# Designing a nanobody against a Bacillales formyltransferase family protein

Our target is a formyltransferase family protein from Bacillales, possibly a single domain of it: MTNIAIFASGSGSNFENIVKHIQTGQLSGINVTALYTDNEGVPCIDRANNLNIPIHINKPKDFSSKSLYEQHLLKLLSSEEVQWIVLA

Our starting nanobody, numbered sequentially rather than by an antibody scheme: EVKLVESGGGLVQPGGSLRLSCAASGSTFNLNLMGWYRQTPGKQRDLVADIVKDRNILYGDSVKGRFTISRDNTKNTVYLQMNSLKPEDTAVYYCYGYVRGGNDYWGQGTQVTVSS

Predicted complex (target, then binder):
Amino acid sequence: MTNIAIFASGSGSNFENIVKHIQTGQLSGINVTALYTDNEGVPCIDRANNLNIPIHINKPKDFSSKSLYEQHLLKLLSSEEVQWIVLA
Amino acid sequence: EVKLVESGGGLVQPGGSLRLSCAASGSTFNLNLMGWYRQTPGKQRDLVADIVKDRNILYGDSVKGRFTISRDNTKNTVYLQMNSLKPEDTAVYYCYGYVRGGNDYWGQGTQVTVSS
Repeated sequence: MTNIAIFASGSGSNFENIVKHIQTGQLSGINVTALYTDNEGVPCIDRANNLNIPIHINKPKDFSSKSLYEQHLLKLLSSEEVQWIVLA
Repeated sequence: EVKLVESGGGLVQPGGSLRLSCAASGSTFNLNLMGWYRQTPGKQRDLVADIVKDRNILYGDSVKGRFTISRDNTKNTVYLQMNSLKPEDTAVYYCYGYVRGGNDYWGQGTQVTVSS
């Protein structure tokens, strides 16, 4: 089982397509740990909710530096044992 | 539903200490990440400290060495021990967390004022 995180910041149509292929069994051996997004109120959040995928919202502006933001993301990814990141 | 309730804020002189607490209540609590952010009026929120489970801790640069985050899983509570407080630490401190389902939860905030 391969753990992946999917990043999206807007529509999320590619994210949705990927998750549907996994959930229908067209892509096997993959676990989507969460959608990571950098913004609130975007359609990818609605898609994740409809697909029962957990969501992490991490806004860069809530961090005093890019380094702190990146360290936070790496900590989350490591804690969820994410092996691959998909930019969608 | 998860609720986060902060306590422990107040007025303190420079060099003093405060201990903030944030109690989490609600459905079965998955403690993936909890933490503290602070916000000074007119500025963006800044991360102060966060903790994943009970060991993966990150501190903001301006508080490292002075603040200690910890948690008590038996009480669903996270703490922020703030030592050597400076006027620059004056802010509203918000408890923050991810719990079950990936939702973001914020507390109401507690005021910390460091002034002589």

Every structure and binding outcome here is a computer prediction, with no laboratory measurement behind it.

## 1. Asn56→Val

We begin with Asn56→Val in the binder's CDR2, and the variant is predicted to bind more weakly than the starting design, our incumbent. Asn56 only grazes the target's Lys75, yet with valine the model cannot place the nanobody reliably. Perhaps this spot suits a polar amide better than a branched hydrocarbon.

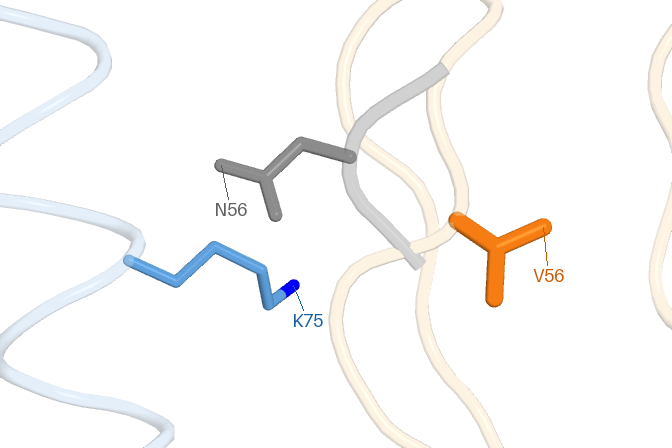
Asn56→Val overlaid on the incumbent's pose near Lys75, with the old side chain gray, the new one orange and target residues blue. These views use one predicted model apiece and draw its polar contacts as dashes; the text follows the consensus of the predictions, so the two can differ.

## 2. Asp50→Asn

Computationally, the binder carrying Asp50→Asn, also in CDR2, compares unfavorably with the incumbent. Asp50 hydrogen-bonds to His72 and forms a salt bridge with Lys75, both on a target helix. Asparagine keeps the shape but drops the charge, and no dependable pose emerges, so the charge probably matters.

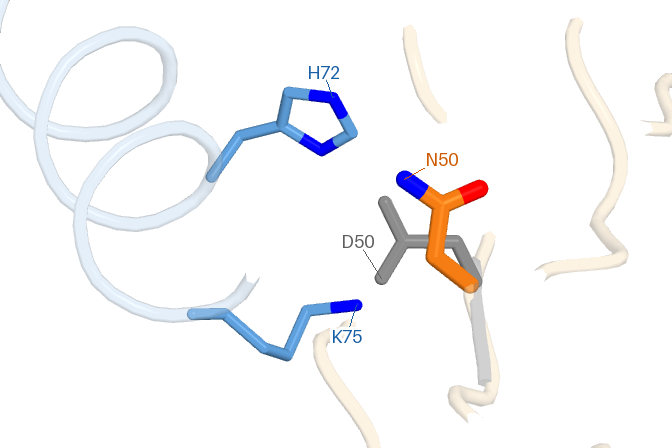
Asp50→Asn overlaid on the incumbent's pose, with target His72 and Lys75.

## 3. Leu33→His

With Leu33→His in CDR1, the modelled interaction is weakened. Leu33 lies lightly against the target's His72, Lys75 and Leu76, while the histidine variant has no trustworthy placement. A polar ring may fit poorly here, though such faint contacts offer little explanation.

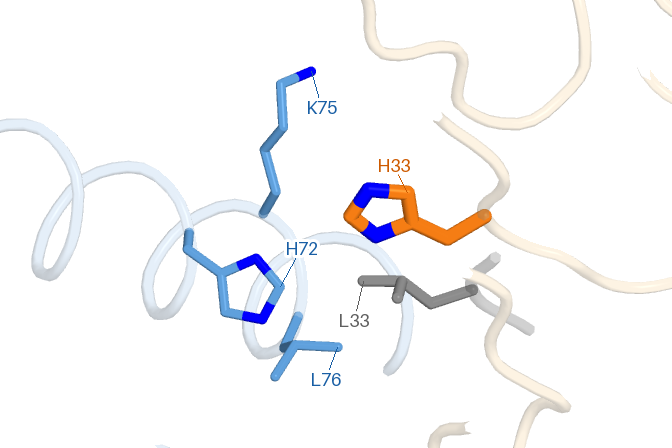
Leu33→His with target His72, Lys75 and Leu76.

## 4. Val52→Pro and Tyr59→Thr

Between the incumbent and the CDR2 variant with Val52→Pro and Tyr59→Thr, the better predicted binder is the incumbent. Val52 rests against the target's Lys75, and Tyr59 brushes its Leu68. After the change, the pose is uncertain. Proline might distort the backbone, but we cannot separate the two mutations.

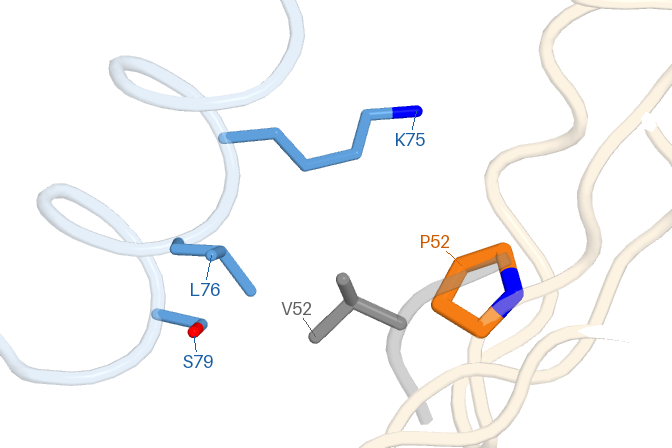
Val52→Pro with target Lys75, Leu76 and Ser79.

## 5. Asn56→Gln

It would seem that Asn56→Gln leaves predicted affinity about where it was. Where asparagine skims the target's Lys75, glutamine hydrogen-bonds to it through the binder's backbone. That brings no clear benefit, so we keep Asn56. Recall the valine: this position appears more comfortable with an amide.

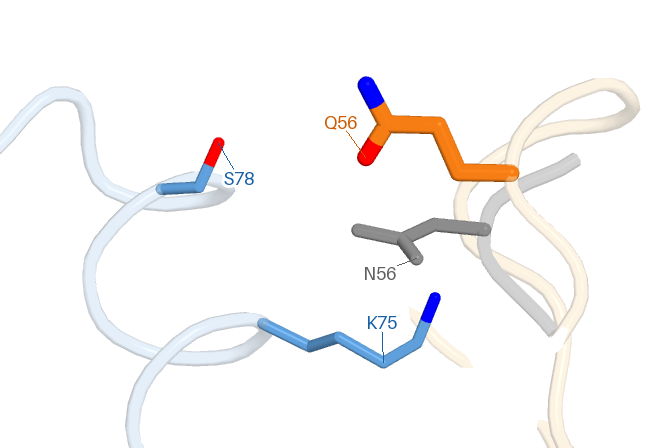
Asn56→Gln with target Lys75 and Ser78.

## 6. Leu58→Tyr

Next comes Leu58→Tyr in CDR2, which gives a weaker binder in the model. Leu58 nestles against Leu68, Gln71, His72 and Lys75 along the target helix. With tyrosine, the complex can't be positioned with confidence, suggesting that the larger, stiffer ring does not fit there.

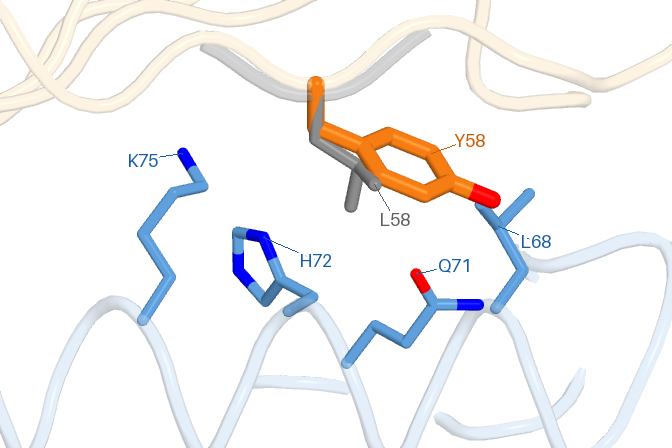
Leu58→Tyr overlaid on the incumbent's pose, with target Leu68, Gln71, His72 and Lys75.

## 7. Val52→Asp and Gly101→Arg

The binder carrying Val52→Asp in CDR2 and Gly101→Arg in CDR3 compares favorably with the incumbent in the computation. Asp52 leans on the target's Lys75, as valine did. Gly101 just reaches the target's Pro54, while arginine also brushes Asn3, Asn31 and Glu80. Elsewhere, binder Asp61 gains a hydrogen bond to target Ser64, and binder Arg100 gains one to the backbone of target Ser79.

Both new charges lie near opposite ones, which may help, but we can't credit either alone. We carry both forward.

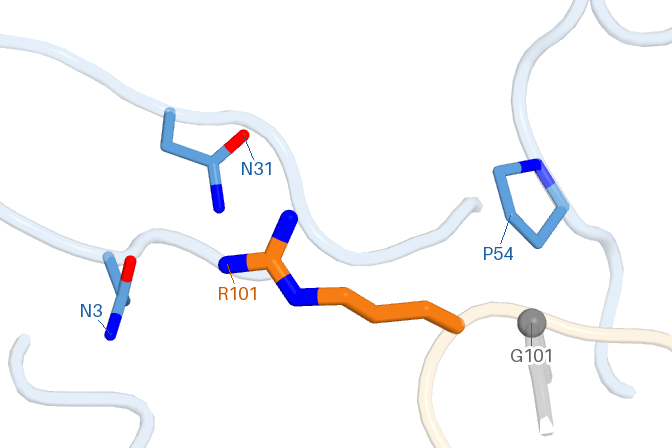
Gly101→Arg with target Asn3, Asn31 and Pro54, the old binder overlaid on the new pose.

## 8. Asp50→Met

In the Asp50→Met variant, the predicted interaction is greatly weakened. Methionine cannot reproduce aspartate's hydrogen bond to the target's His72 or its salt bridge with Lys75, and the model finds no convincing pose. Hydrophobic bulk seems a poor substitute for charge.

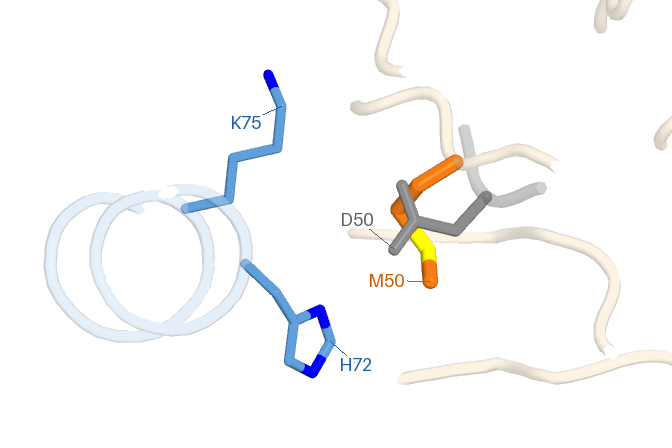
Asp50→Met with target His72 and Lys75.

## 9. Tyr98→Phe

Of the incumbent and the Tyr98→Phe variant, the better predicted binder is the variant, by a wide margin. In CDR3, Tyr98 sits against the target's His56, Leu76 and Glu80 and hydrogen-bonds to Glu80. Phenylalanine keeps the packing and gives up that bond. Meanwhile, binder Leu47 gains contact with target Leu68, and binder Arg101 settles against target Thr33 and forms a backbone hydrogen bond to Glu80.

So why would losing a hydrogen bond help? Possibly removing the hydroxyl lets the loop seat better. Phe98 joins the incumbent.

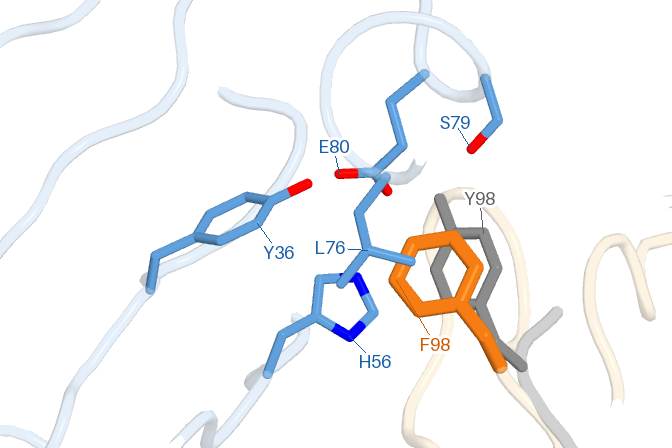
Tyr98→Phe with target Tyr36, His56, Leu76, Ser79 and Glu80.

## 10. Arg101→Glu

Arg101→Glu appears to leave computed affinity far lower. By now Arg101 forms a salt bridge with the target's Glu81. Glutamate keeps the Thr33 contact and its own backbone bond to Glu80, and adds a hydrogen bond to Asn31. But it loses the salt bridge and a bond to Glu80's backbone, while binder Arg100 shifts from target Ser79 to Glu81. An acid beside two target glutamates is probably repelled.

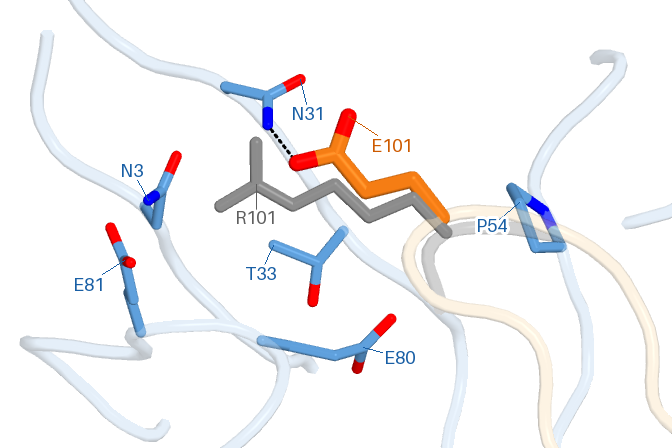
Arg101→Glu with target Asn3, Asn31, Thr33, Pro54, Glu80 and Glu81.

## 11. Gly102→Lys and Asn103→Tyr

Now take Gly102→Lys and Asn103→Tyr together in CDR3: this variant is predicted to be a much weaker binder. Lysine, like glycine, hardly meets the target's Pro54 and His56. Tyrosine lies against Pro54 but loses asparagine's hydrogen bond to the backbone of target Ile55. Binder Tyr37 gains contact with target Phe63. The missing bond or the loss of glycine's flexibility could be responsible.

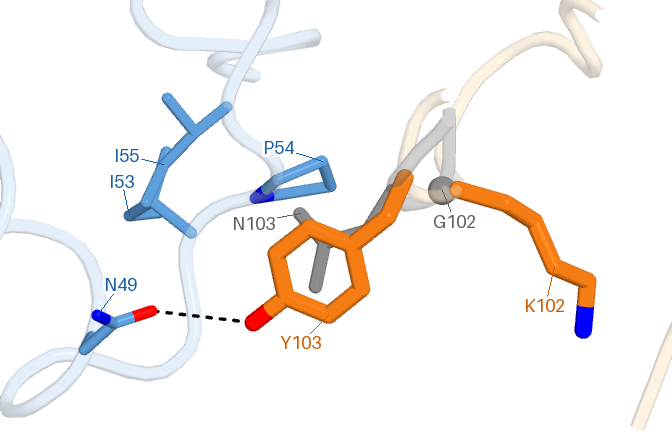
Asn103→Tyr and Gly102→Lys with target Asn49, Ile53, Pro54 and Ile55.

## 12. Asp50→Gly

Computationally, the binder carrying Asp50→Gly compares very poorly with the incumbent. Glycine offers no side chain to the target's His72 and Lys75, and the pose is unresolved. Asparagine, methionine and glycine all lack the negative charge, the likeliest common cause.

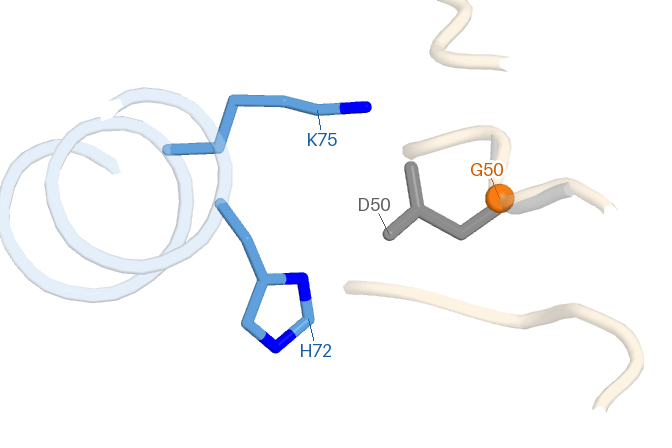
Asp50→Gly overlaid on the incumbent's pose, with target His72 and Lys75.

## 13. Phe98→Trp

With Phe98→Trp, the modelled interaction is sharply weakened. Tryptophan keeps phenylalanine's contacts with the target's His56, Leu76 and Glu80, reaches Ser79 and hydrogen-bonds to His56. But the binder's framework Arg45 loses its packing against target Asp62. The bigger ring may nudge the whole nanobody out of position. Notice that added contacts need not mean a better design.

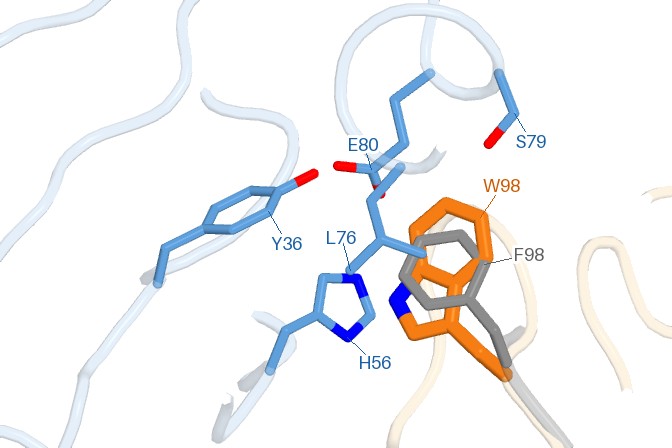
Phe98→Trp with target Tyr36, His56, Leu76, Ser79 and Glu80.

## 14. Asn32→Trp

Set Asn32→Trp, in CDR1, against the incumbent, and the better predicted binder is the variant. Asparagine scarcely reaches the target's Ser79, whereas tryptophan lies against it. Binder Tyr37 also gains contact with target Asp62 and Phe63, and binder Asp104 hydrogen-bonds to the backbone of target Ile57. Here a large ring seems to fill spare room, so we keep Trp32.

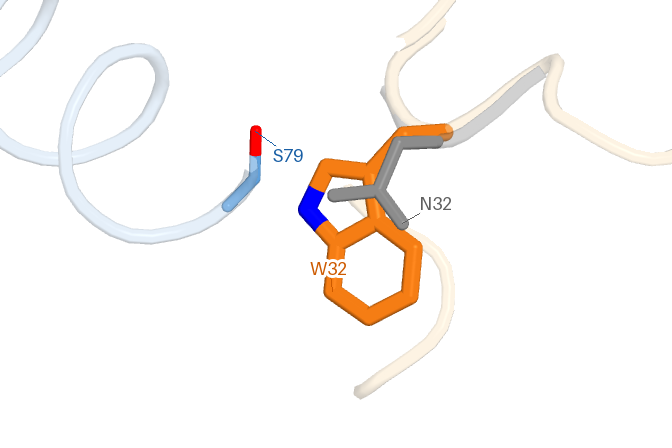
Asn32→Trp with target Ser79.

## 15. Asp104→Phe

It would seem that Asp104→Phe, in CDR3, leaves predicted affinity much lower. Asp104 touches the target's His56 and hydrogen-bonds to both that residue and Ile57's backbone. Phenylalanine contacts His56 and Leu76 but makes neither bond. Binder Asp50 also loses its bond to His72, and binder Tyr37 and Arg100 lose contact with Phe63 and Glu80, respectively. This target strand apparently needs a polar partner.

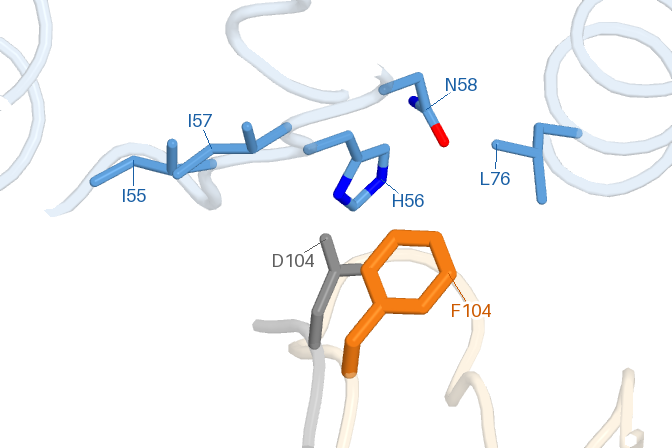
Asp104→Phe with target Ile55, His56, Ile57, Asn58 and Leu76.

## 16. Asp104→Glu

The Asp104→Glu variant is a far weaker binder in the model. Glutamate preserves the charge, the contact with target His56 and the bond to Ile57's backbone, but loses the hydrogen bond to His56. Binder Tyr37 comes away from target Asp62 and Phe63, and binder Arg100 from Glu80. Polarity alone seems insufficient: aspartate's length probably matters too.

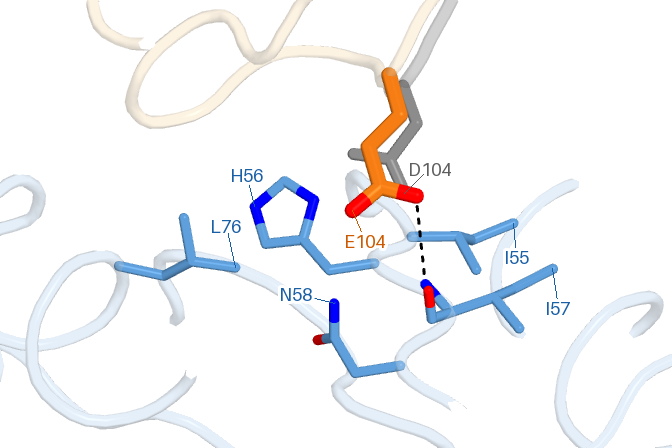
Asp104→Glu with target Ile55, His56, Ile57, Asn58 and Leu76.

## 17. Phe98→Thr and Arg101→Tyr

The binder carrying Phe98→Thr and Arg101→Tyr compares unfavorably with the incumbent in the computation. Threonine keeps the target's Leu76 but loses His56 and Glu80. Tyrosine retains arginine's contacts with target Thr33 and Glu80, but replaces the Glu81 salt bridge with a hydrogen bond. Elsewhere the changes are mixed: binder Leu33 gains target Leu76, for example, while binder Tyr37 loses Asp62 and Phe63. Either mutation could account for the decline.

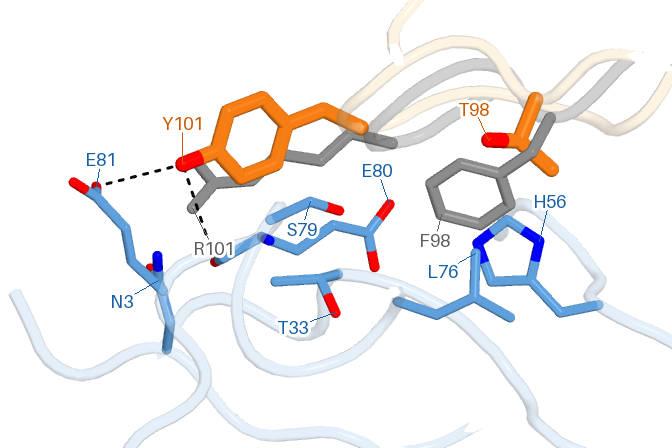
Arg101→Tyr and Phe98→Thr with target Asn3, Thr33, His56, Leu76, Ser79, Glu80 and Glu81.

## What this target wants

Our best design is variant 14, carrying Asn32→Trp, Val52→Asp, Tyr98→Phe and Gly101→Arg. It is predicted to bind far better than the start, with a confidently modelled interface.

Here is its sequence: EVKLVESGGGLVQPGGSLRLSCAASGSTFNLWLMGWYRQTPGKQRDLVADIDKDRNILYGDSVKGRFTISRDNTKNTVYLQMNSLKPEDTAVYYCYGFVRRGNDYWGQGTQVTVSS

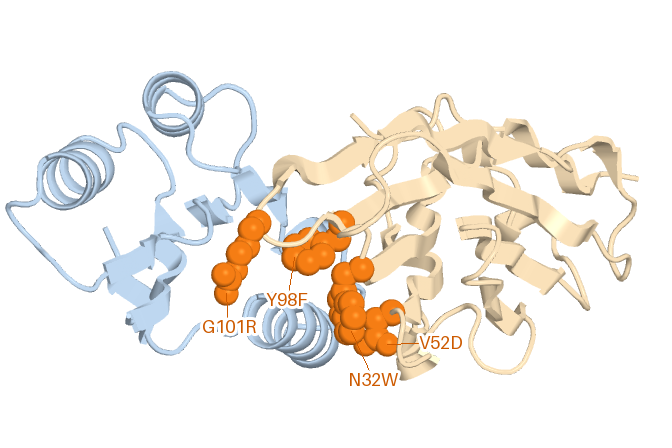
The final complex, with the target pale blue, the binder pale orange and side chains that differ from the start as orange spheres.

Along the target helix, the predictions favor the binder's acidic Asp50 facing His72 and Lys75, with leucines at 33 and 58 and an amide at 56. They favor a plain phenyl ring at binder position 98, between target His56, Leu76 and Glu80, and a broad tryptophan at 32 against Ser79.

Along the target strand, they favor the short Asp104 bonding to His56 and Ile57. Binder Gly102 and Asn103 also bond to that strand, though they were only changed together. Near the target's Glu80 and Glu81, arginine is preferred to glutamate at binder position 101. Asp52 arrived with that arginine, so its own contribution is unknown. The framework's Tyr37, Gln44, Arg45, Leu47 and Asp61, none of them mutated, hold the target loop from Lys61 to Ser64.

The predictions argue against removing the charge at binder position 50, placing an acid at 101, enlarging 58 or 104, or putting a hydroxyl or a bigger ring at 98. Good fit and complementary charge appear to count for more than extra contacts.